# Editing a minibinder against a Chryseobacterium FeeM domain protein

The binder covers a patch of the target where several strands meet neighbouring loops and helices, a surface that mixes nonpolar side chains with polar and charged ones. The target is an N-acyl amino acid synthase FeeM catalytic core domain-containing protein from Chryseobacterium, and the sequence shown may be one domain of it. The binder has 67 residues and three helices.

Target sequence: MKNIKLSVLNQSDLEQLARFVVEENFSHHDEKTSDIQSIMNKEIKYIHDEELRFSNSKVLIAKNYDNEIIGSIRTLRWNHSDILPIEKMFSINLKDLINTNHYEIWHIGRFAIKKDPDEMGIRLFKMLMAHAISDVCKNNKAIAIAECDVKLLRTLKVLGIEAIAITTSIHYLGSETVPVILTYPGLKNFLDKHRHLLCSSSEQLHQGVVLPNHQQYYTFV

Starting binder sequence: DDDSPEARAENLAEYKVILDKIFAILGFSDAEAAYKQFQNMKAKEQREMVKFIRKILKEMEKIQAEN

The predicted pose of the binder on its target:
Amino acid sequence: MKNIKLSVLNQSDLEQLARFVVEENFSHHDEKTSDIQSIMNKEIKYIHDEELRFSNSKVLIAKNYDNEIIGSIRTLRWNHSDILPIEKMFSINLKDLINTNHYEIWHIGRFAIKKDPDEMGIRLFKMLMAHAISDVCKNNKAIAIAECDVKLLRTLKVLGIEAIAITTSIHYLGSETVPVILTYPGLKNFLDKHRHLLCSSSEQLHQGVVLPNHQQYYTFV
Amino acid sequence: DDDSPEARAENLAEYKVILDKIFAILGFSDAEAAYKQFQNMKAKEQREMVKFIRKILKEMEKIQAEN
Repeated sequence: MKNIKLSVLNQSDLEQLARFVVEENFSHHDEKTSDIQSIMNKEIKYIHDEELRFSNSKVLIAKNYDNEIIGSIRTLRWNHSDILPIEKMFSINLKDLINTNHYEIWHIGRFAIKKDPDEMGIRLFKMLMAHAISDVCKNNKAIAIAECDVKLLRTLKVLGIEAIAITTSIHYLGSETVPVILTYPGLKNFLDKHRHLLCSSSEQLHQGVVLPNHQQYYTFV
Repeated sequence: DDDSPEARAENLAEYKVILDKIFAILGFSDAEAAYKQFQNMKAKEQREMVKFIRKILKEMEKIQAEN
């Protein structure tokens, strides 16, 4: 039985996070080549530097017994002035697309789960998503945006989180990727089904929480 | 005939009506990418999507009326 520690990322783990996210994005692609490694190294540096820019970014990480990151998700409440990477990547202007006077806008990103042959992956996925969605759903006039590849879109659909495309897809990091909107009712539907996955307090997440034996924790999924 | 062009066109027409209302509530002005995403689905998936966004629209309208 694996013990998982869930915590808010601190700056000392940022390099490990950036590597984890990039390596998981490339794990389902073609064979590694020297060109691929160079691209990965540039992306690692990019993610590292971008996370330092955003003071309102909150990254939740899961670590295994060996203190290795096995899962991550980032939430960022948009301040309506910063240009987000998703805007540059897809050539969109969120101020033009969304009525920002009426809606709180969140970006969900850096979402990665280490491949796990024993189903831990989907349960970890649900746990990380539940925490991120819980933050967004504190306001029923909130929406989330994310960039999703085909695999992530299929998983969201299975979980009842429908994603609505904002613009056309592009090829990014070896996969077809599309920017999407996640609306409050869809997010709330997921959250209501999975509230049992939430840790009891945000203070515990800052200190780190060792999750209980997952057989007892995982009763009706 | 379940995946026929006629079935897909009917599904798209329903999707547009519902999605345009969702986008109006959110303040979005351009639904073309969402239409394209929907058109690439098979007819069975399209019907499931229409059912789901109709439920979303109903919940959004309820929230809007309460505020």

All structures and outcomes here come from computational prediction and assessment of the interface, not from measurement. Each trial edits the parent sequence, meaning the best design so far, and is compared with it.

## Trial 1: L to M at position 26, I to L at position 63

Changing L to M at position 26 and I to L at position 63 is predicted to be harmful. Both edits, in helices 1 and 3 respectively, keep a nonpolar side chain but reshape it. Neither the starting binder nor the variant is placed reliably on the target, so contacts cannot explain the result.

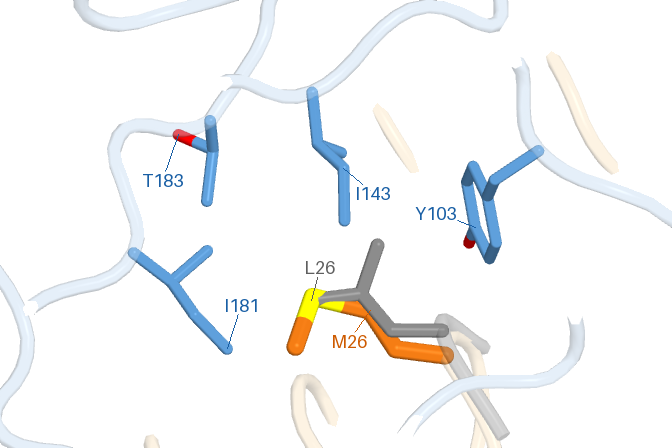
L to M at binder position 26, with the old side chain gray, the new one orange, and target Y103, I143, I181 and T183 blue. Throughout, dashed lines are the polar contacts of just the one model drawn; the text counts only contacts that most of the models share.

## Trial 2: A to W at position 33, K to N at position 55

Together, A to W at position 33 and K to N at position 55 are predicted to be harmful. Helix 2 gains a bulky ring and helix 3 loses a positive charge. The binder's placement remains uncertain, and neither edit can be singled out.

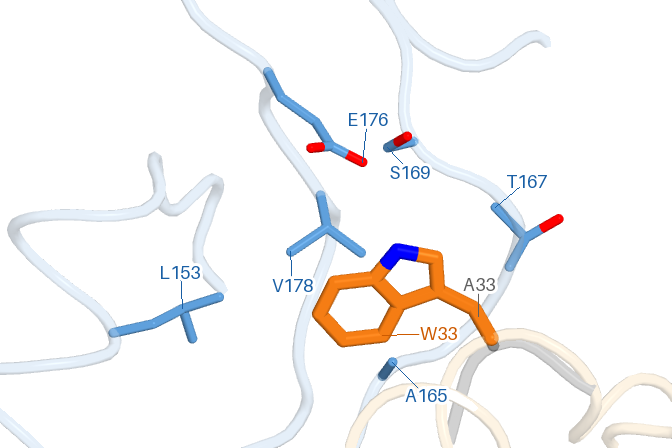
A to W at position 33 near target A165, T167 and V178, with the old binder laid onto the new pose.

## Trial 3: E to W at position 45, F to H at position 52

A harmful effect is predicted for E to W at position 45 with F to H at position 52. Helix 3 trades an acid for a large aromatic group, and a nonpolar ring for a more polar one. There are no dependable contacts to interpret.

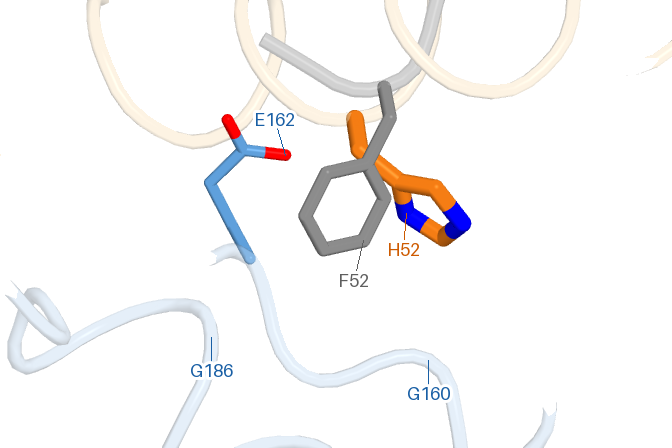
F to H at position 52, with target G160, E162 and G186.

## Trial 4: F to V at position 28

The edit F to V at position 28 is predicted to be harmless, leaving the design about level, and the parent sequence stays. The side chain, in the loop after helix 1, becomes smaller. With neither version settled on the target, this says little about its role in a formed interface.

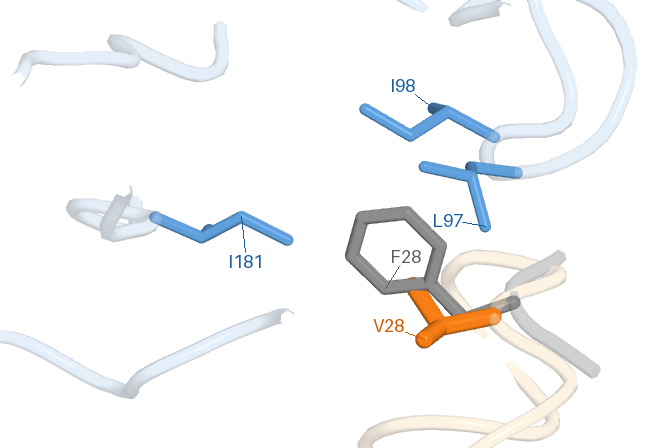
F to V at position 28, with target L97, I98 and I181.

## Trial 5: L to M at position 26

Alone, L to M at position 26 is predicted to be harmful. Swapping branched leucine for flexible methionine therefore sets the design back even without the edit at position 63, though the uncertain placement hides the reason.

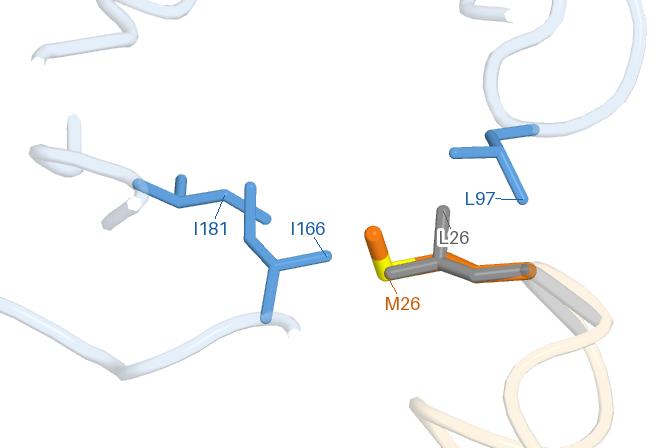
L to M at position 26 near target L97, I166 and I181, with the old binder laid onto the new pose.

## Trial 6: A to I at position 33

Changing A to I at position 33 is predicted to be harmful. Isoleucine, like the tryptophan tried earlier, is bulkier than alanine and less favourable in a helix. Either property could matter, but no reliable complex is available to check.

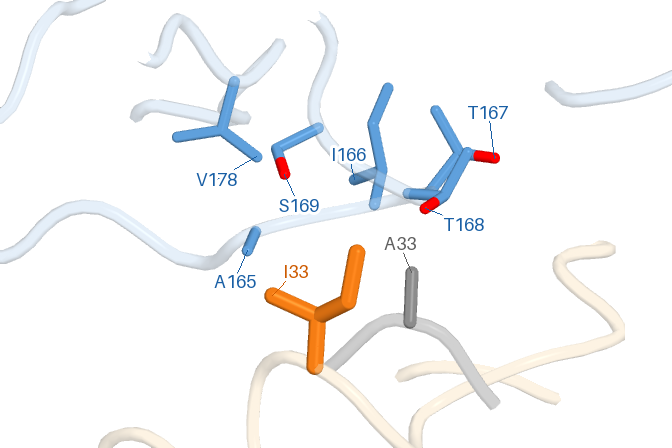
A to I at position 33, with target A165, T167, T168 and V178.

## Trial 7: F to Y at position 23

The prediction for F to Y at position 23 is that it is harmful. The edit adds a hydroxyl to a ring in helix 1. Burying that group without a partner could be costly, although this is conjecture while the binder's position is unresolved.

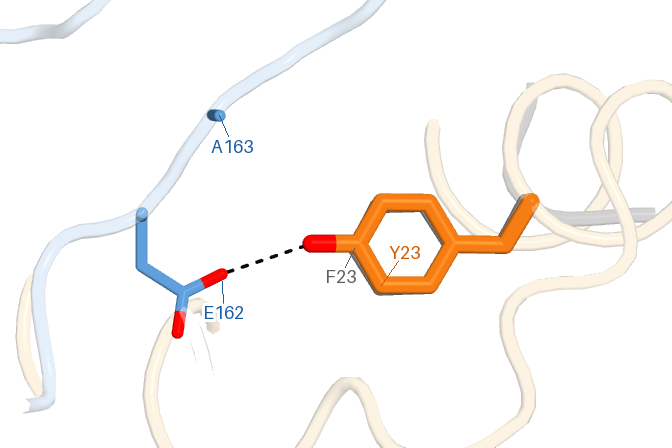
F to Y at position 23 near target E162 and A163, with the old binder laid onto the new pose.

## Trial 8: S to K at position 29, Q to E at position 64

Combining S to K at position 29 with Q to E at position 64 is predicted to be very helpful, and both enter the parent sequence. The binder now takes a well-defined position. Its loop residue K29 lies against target D96, hydrogen bonds to that residue's backbone, and shares a backbone-to-backbone hydrogen bond with target L97. In helix 3, E64 hydrogen bonds to target H102 and Y103 and forms a salt bridge with target K141, which neutral glutamine could not do. These polar attachments plausibly fix the binder's orientation, but their separate contributions are unknown.

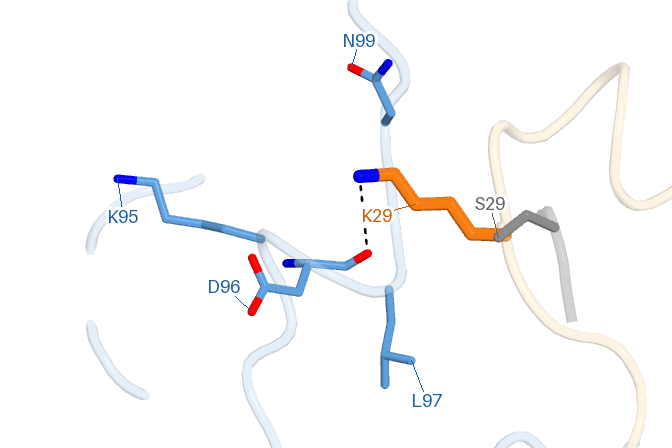
S to K at position 29, with target K95, D96, L97 and N99.

## Trial 9: E to F at position 59

The edit E to F at position 59 is predicted to be harmful. In helix 3, E59 rests against target P185, whereas phenylalanine meets target N140 and Y184. Contacts shift elsewhere too: binder F52 gains target G186, while binder F23 and L26 lose target I181 and I143 respectively. The ring may make its new contacts at the expense of helix 1 packing.

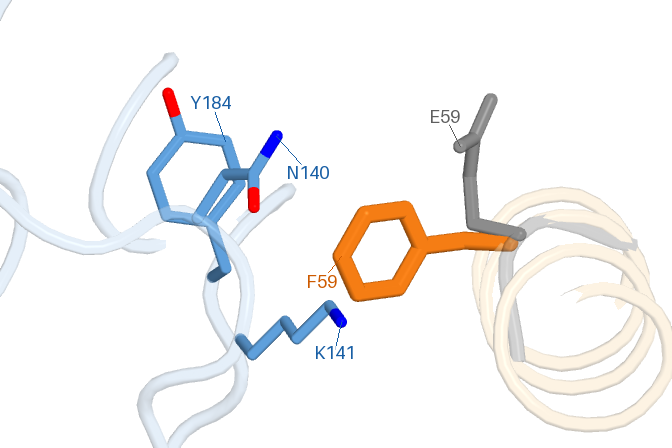
E to F at position 59 near target N140, K141 and Y184, with the old binder laid onto the new pose.

## Trial 10: R to K at position 8, L to M at position 26

Pairing R to K at position 8 with L to M at position 26 is predicted to be harmful. Neither residue at position 8 makes lasting contact with the target. M26 keeps leucine's contacts with target Y103 and I143, reaches I181 and adds a backbone hydrogen bond with N99. However, binder F23 loses target I181, binder I25 loses target Y103, and binder K29 loses its bond to target D96. Methionine may displace its neighbours, which would fit its poor showing alone.

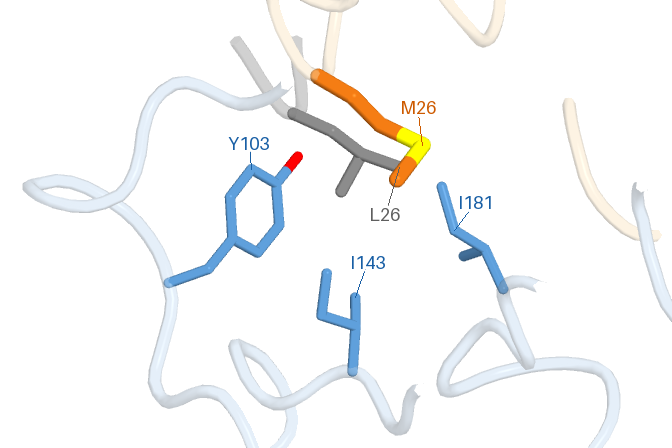
L to M at position 26, with target Y103, I143 and I181.

## Trial 11: M to Y at position 41

Changing M to Y at position 41 is predicted to be helpful, and the edit is carried forward. In the loop between helices 2 and 3, methionine has no stable target partner, but tyrosine lies against target K157, as binder M49 now does too. A flat ring suits the long hydrocarbon stem of lysine, which probably explains the gain. Some hydrogen bonds around the end of helix 1 also rearrange.

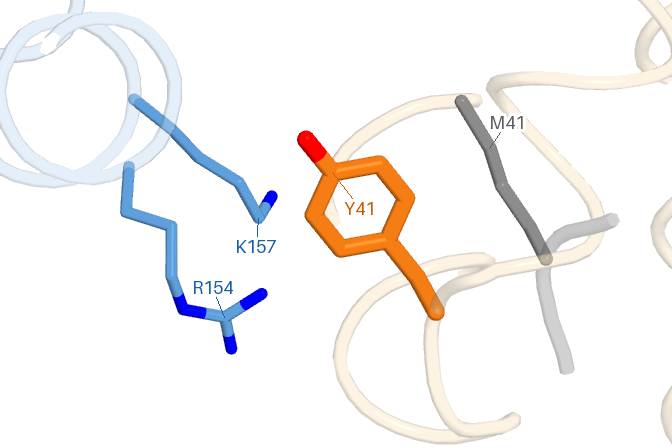
M to Y at position 41, with target R154 and K157.

## Trial 12: F to V at position 28, F to R at position 52

Together, F to V at position 28 and F to R at position 52 are predicted to be very harmful. In the parent sequence, F28 nestles among target L97, I98, I166 and I181, with a backbone hydrogen bond to L97, while F52 covers target G160, E162 and N189. The variant no longer has a reliable placement. Losing either ring could be responsible, and this trial cannot separate them.

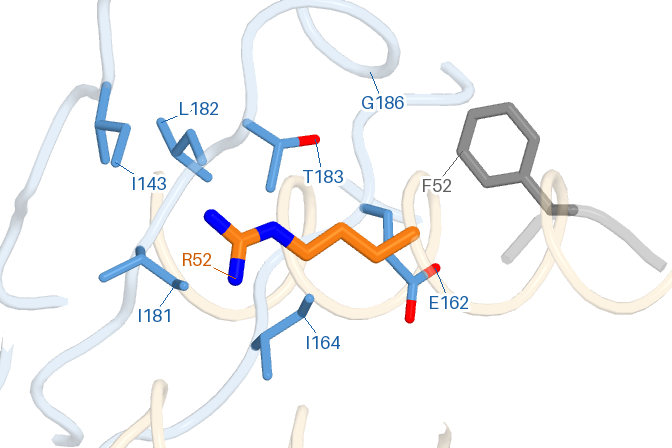
F to R at position 52 near target E162, I164 and T183, with the variant laid onto the earlier design's pose.

## Trial 13: A to N at position 33, E to Y at position 64

A harmful outcome is predicted for A to N at position 33 with E to Y at position 64. A33 touches target A165 and T167; asparagine keeps T167, loses A165 and hydrogen bonds to T168. Y64 leans on target Y103 and K141 but lacks glutamate's hydrogen bonds and salt bridge. That loss is a plausible cause, as is enlarging position 33.

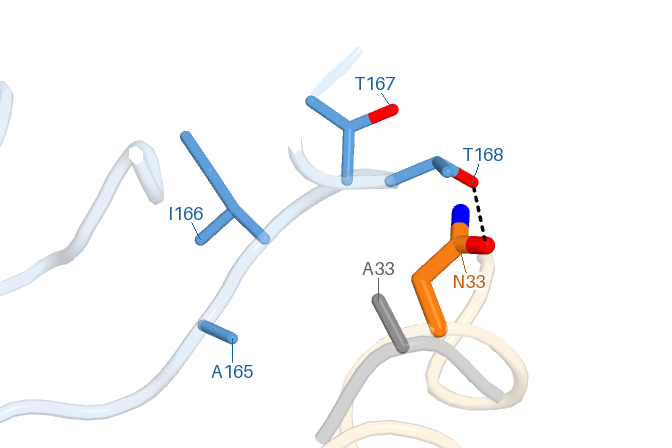
A to N at position 33, with target A165, I166, T167 and T168.

## Trial 14: F to I at position 23, E to N at position 66

The edits F to I at position 23 and E to N at position 66 are predicted to be very harmful. F23 sits against target I164, whereas isoleucine only grazes target I166. Binder L19 also loses I164, and binder L26 loses target Y103. Position 66 gives up just a faint contact with target N140, so disturbed helix 1 packing seems the likelier cause, though neither edit is tested alone.

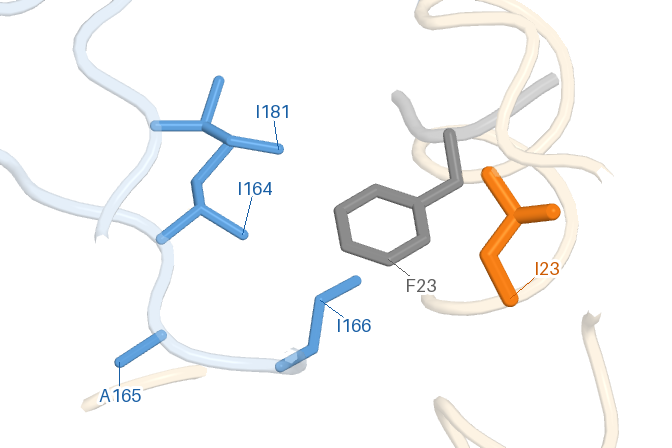
F to I at position 23, with target I164, A165, I166 and I181.

## Trial 15: F to V at position 28

In the current parent sequence, F to V at position 28 is predicted to be very harmful. The binder loses its defined position even with F52 intact. Valine is probably too short to fill the space among target L97, I98, I166 and I181. The same edit is harmless in trial 4, presumably because that parent sequence has no settled interface to lose.

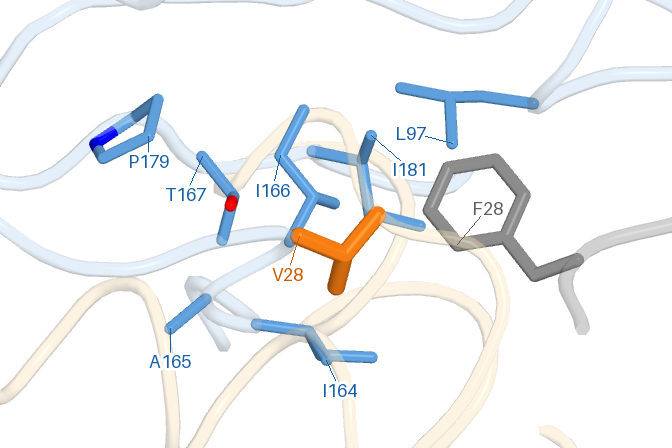
F to V at position 28 near target L97, I166 and I181, with the variant laid onto the earlier design's pose.

## Trial 16: F to Y at position 28, I to Y at position 63

A very harmful effect is predicted for F to Y at position 28 with I to Y at position 63. Y28 retains target L97 and I166 but loses I98, I181 and the backbone bond to L97. Y63 keeps isoleucine's contacts with target N140 and Y184, adding P185 and a backbone hydrogen bond to K141. The losses suggest that the nonpolar cluster accommodates a hydroxyl poorly, although bulk at position 63 may contribute.

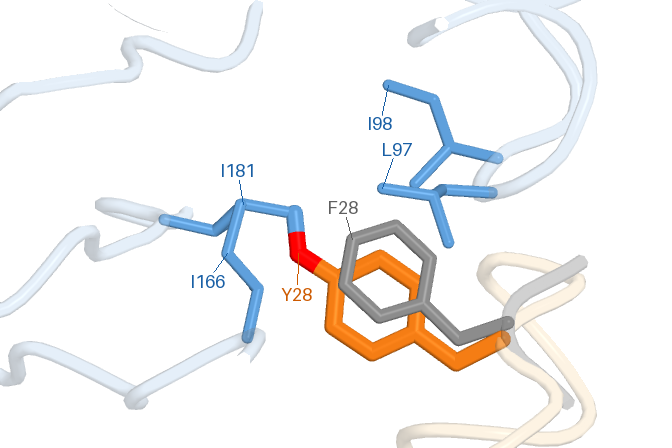
F to Y at position 28, with target L97, I98, I166 and I181.

## Trial 17: F to Y at position 52, E to M at position 59

Changing F to Y at position 52 and E to M at position 59 is predicted to be harmful. Y52 still lies against target G160 and E162, and it hydrogen bonds to N189 and the G160 backbone. M59 touches target P185, as glutamate does. These contacts do not explain the decline.

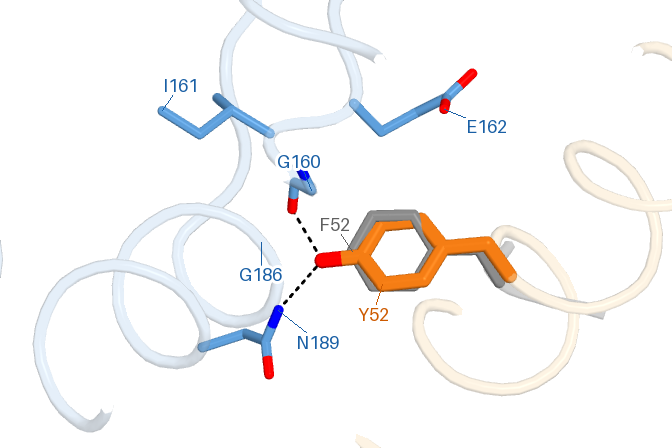
F to Y at position 52, with target G160, E162 and N189.

## Trial 18: N to K at position 40, F to N at position 52

The combination of N to K at position 40 and F to N at position 52 is predicted to be helpful, and both edits are kept. In helix 2, N40 has no persistent target contact, whereas lysine forms a salt bridge with target E176. N52 gives up the ring's contacts with target G160 and N189, but stays against E162 and hydrogen bonds to it. Elsewhere, binder F28 gains target I143. Both new side chains suit acidic partners, so either or both may account for the gain.

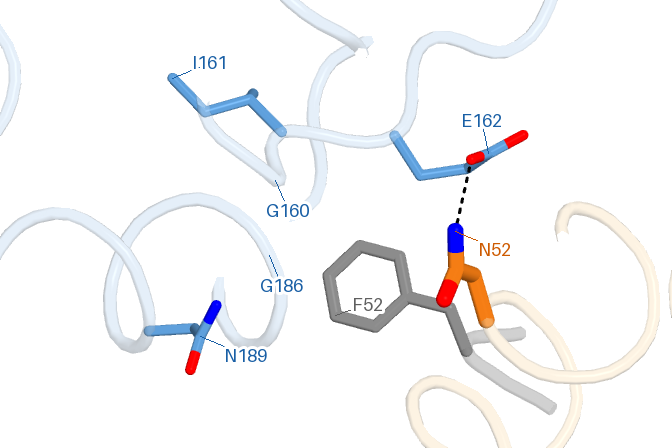
F to N at position 52, with target G160, E162 and N189.

## The final design

The best design overall comes from trial 18 and is predicted to be far better than the start. It carries S to K at position 29, N to K at position 40, M to Y at position 41, F to N at position 52 and Q to E at position 64.

Final binder sequence: DDDSPEARAENLAEYKVILDKIFAILGFKDAEAAYKQFQKYKAKEQREMVKNIRKILKEMEKIEAEN

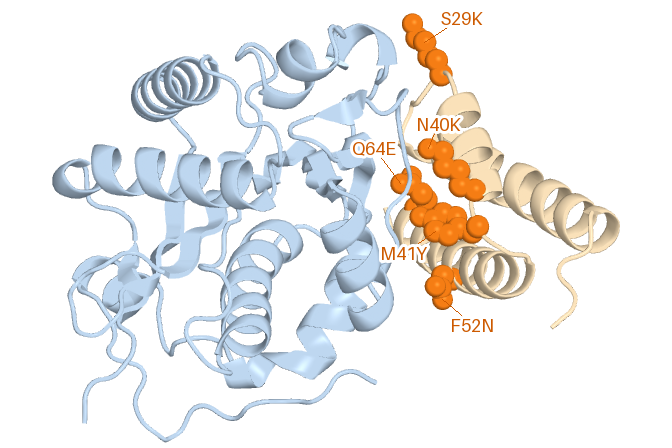
The whole final complex, with the target pale blue, the binder pale orange and the side chains that differ from the start as orange spheres.

## What this target wants from a binder

The predictions favor a closely fitted nonpolar centre. The clearest requirement is phenylalanine at binder position 28, which in the final complex meets target I98, I143, I166 and I181. Nearby, binder L19 and F23 cover target I164, and binder L26 meets target Y103 and I143. Small A33 fits beside target T167, while binder I56, E59, M60 and I63 line the region around target Y184 and P185.

Around that centre, the predictions favor complementary side chains: glutamate at position 64 for target K141 and Y103, lysine at 40 for target E176, asparagine at 52 for target E162, and tyrosine at 41 for target K157. Lysine at 29 accompanies them, though only its backbone bond to target L97 persists in the final complex. Of these, only the tyrosine is tested alone; the others are supported as pairs.

The predictions argue against valine at position 28, methionine at 26, tyrosine at 23, isoleucine at 33 and phenylalanine at 59. Paired edits also cast doubt on tyrosine at 28, isoleucine at 23 and removing the charge at 64. Extra contacts alone do not ensure a better predicted interface, and the favored designs add suitable partners at the edge while preserving the nonpolar centre.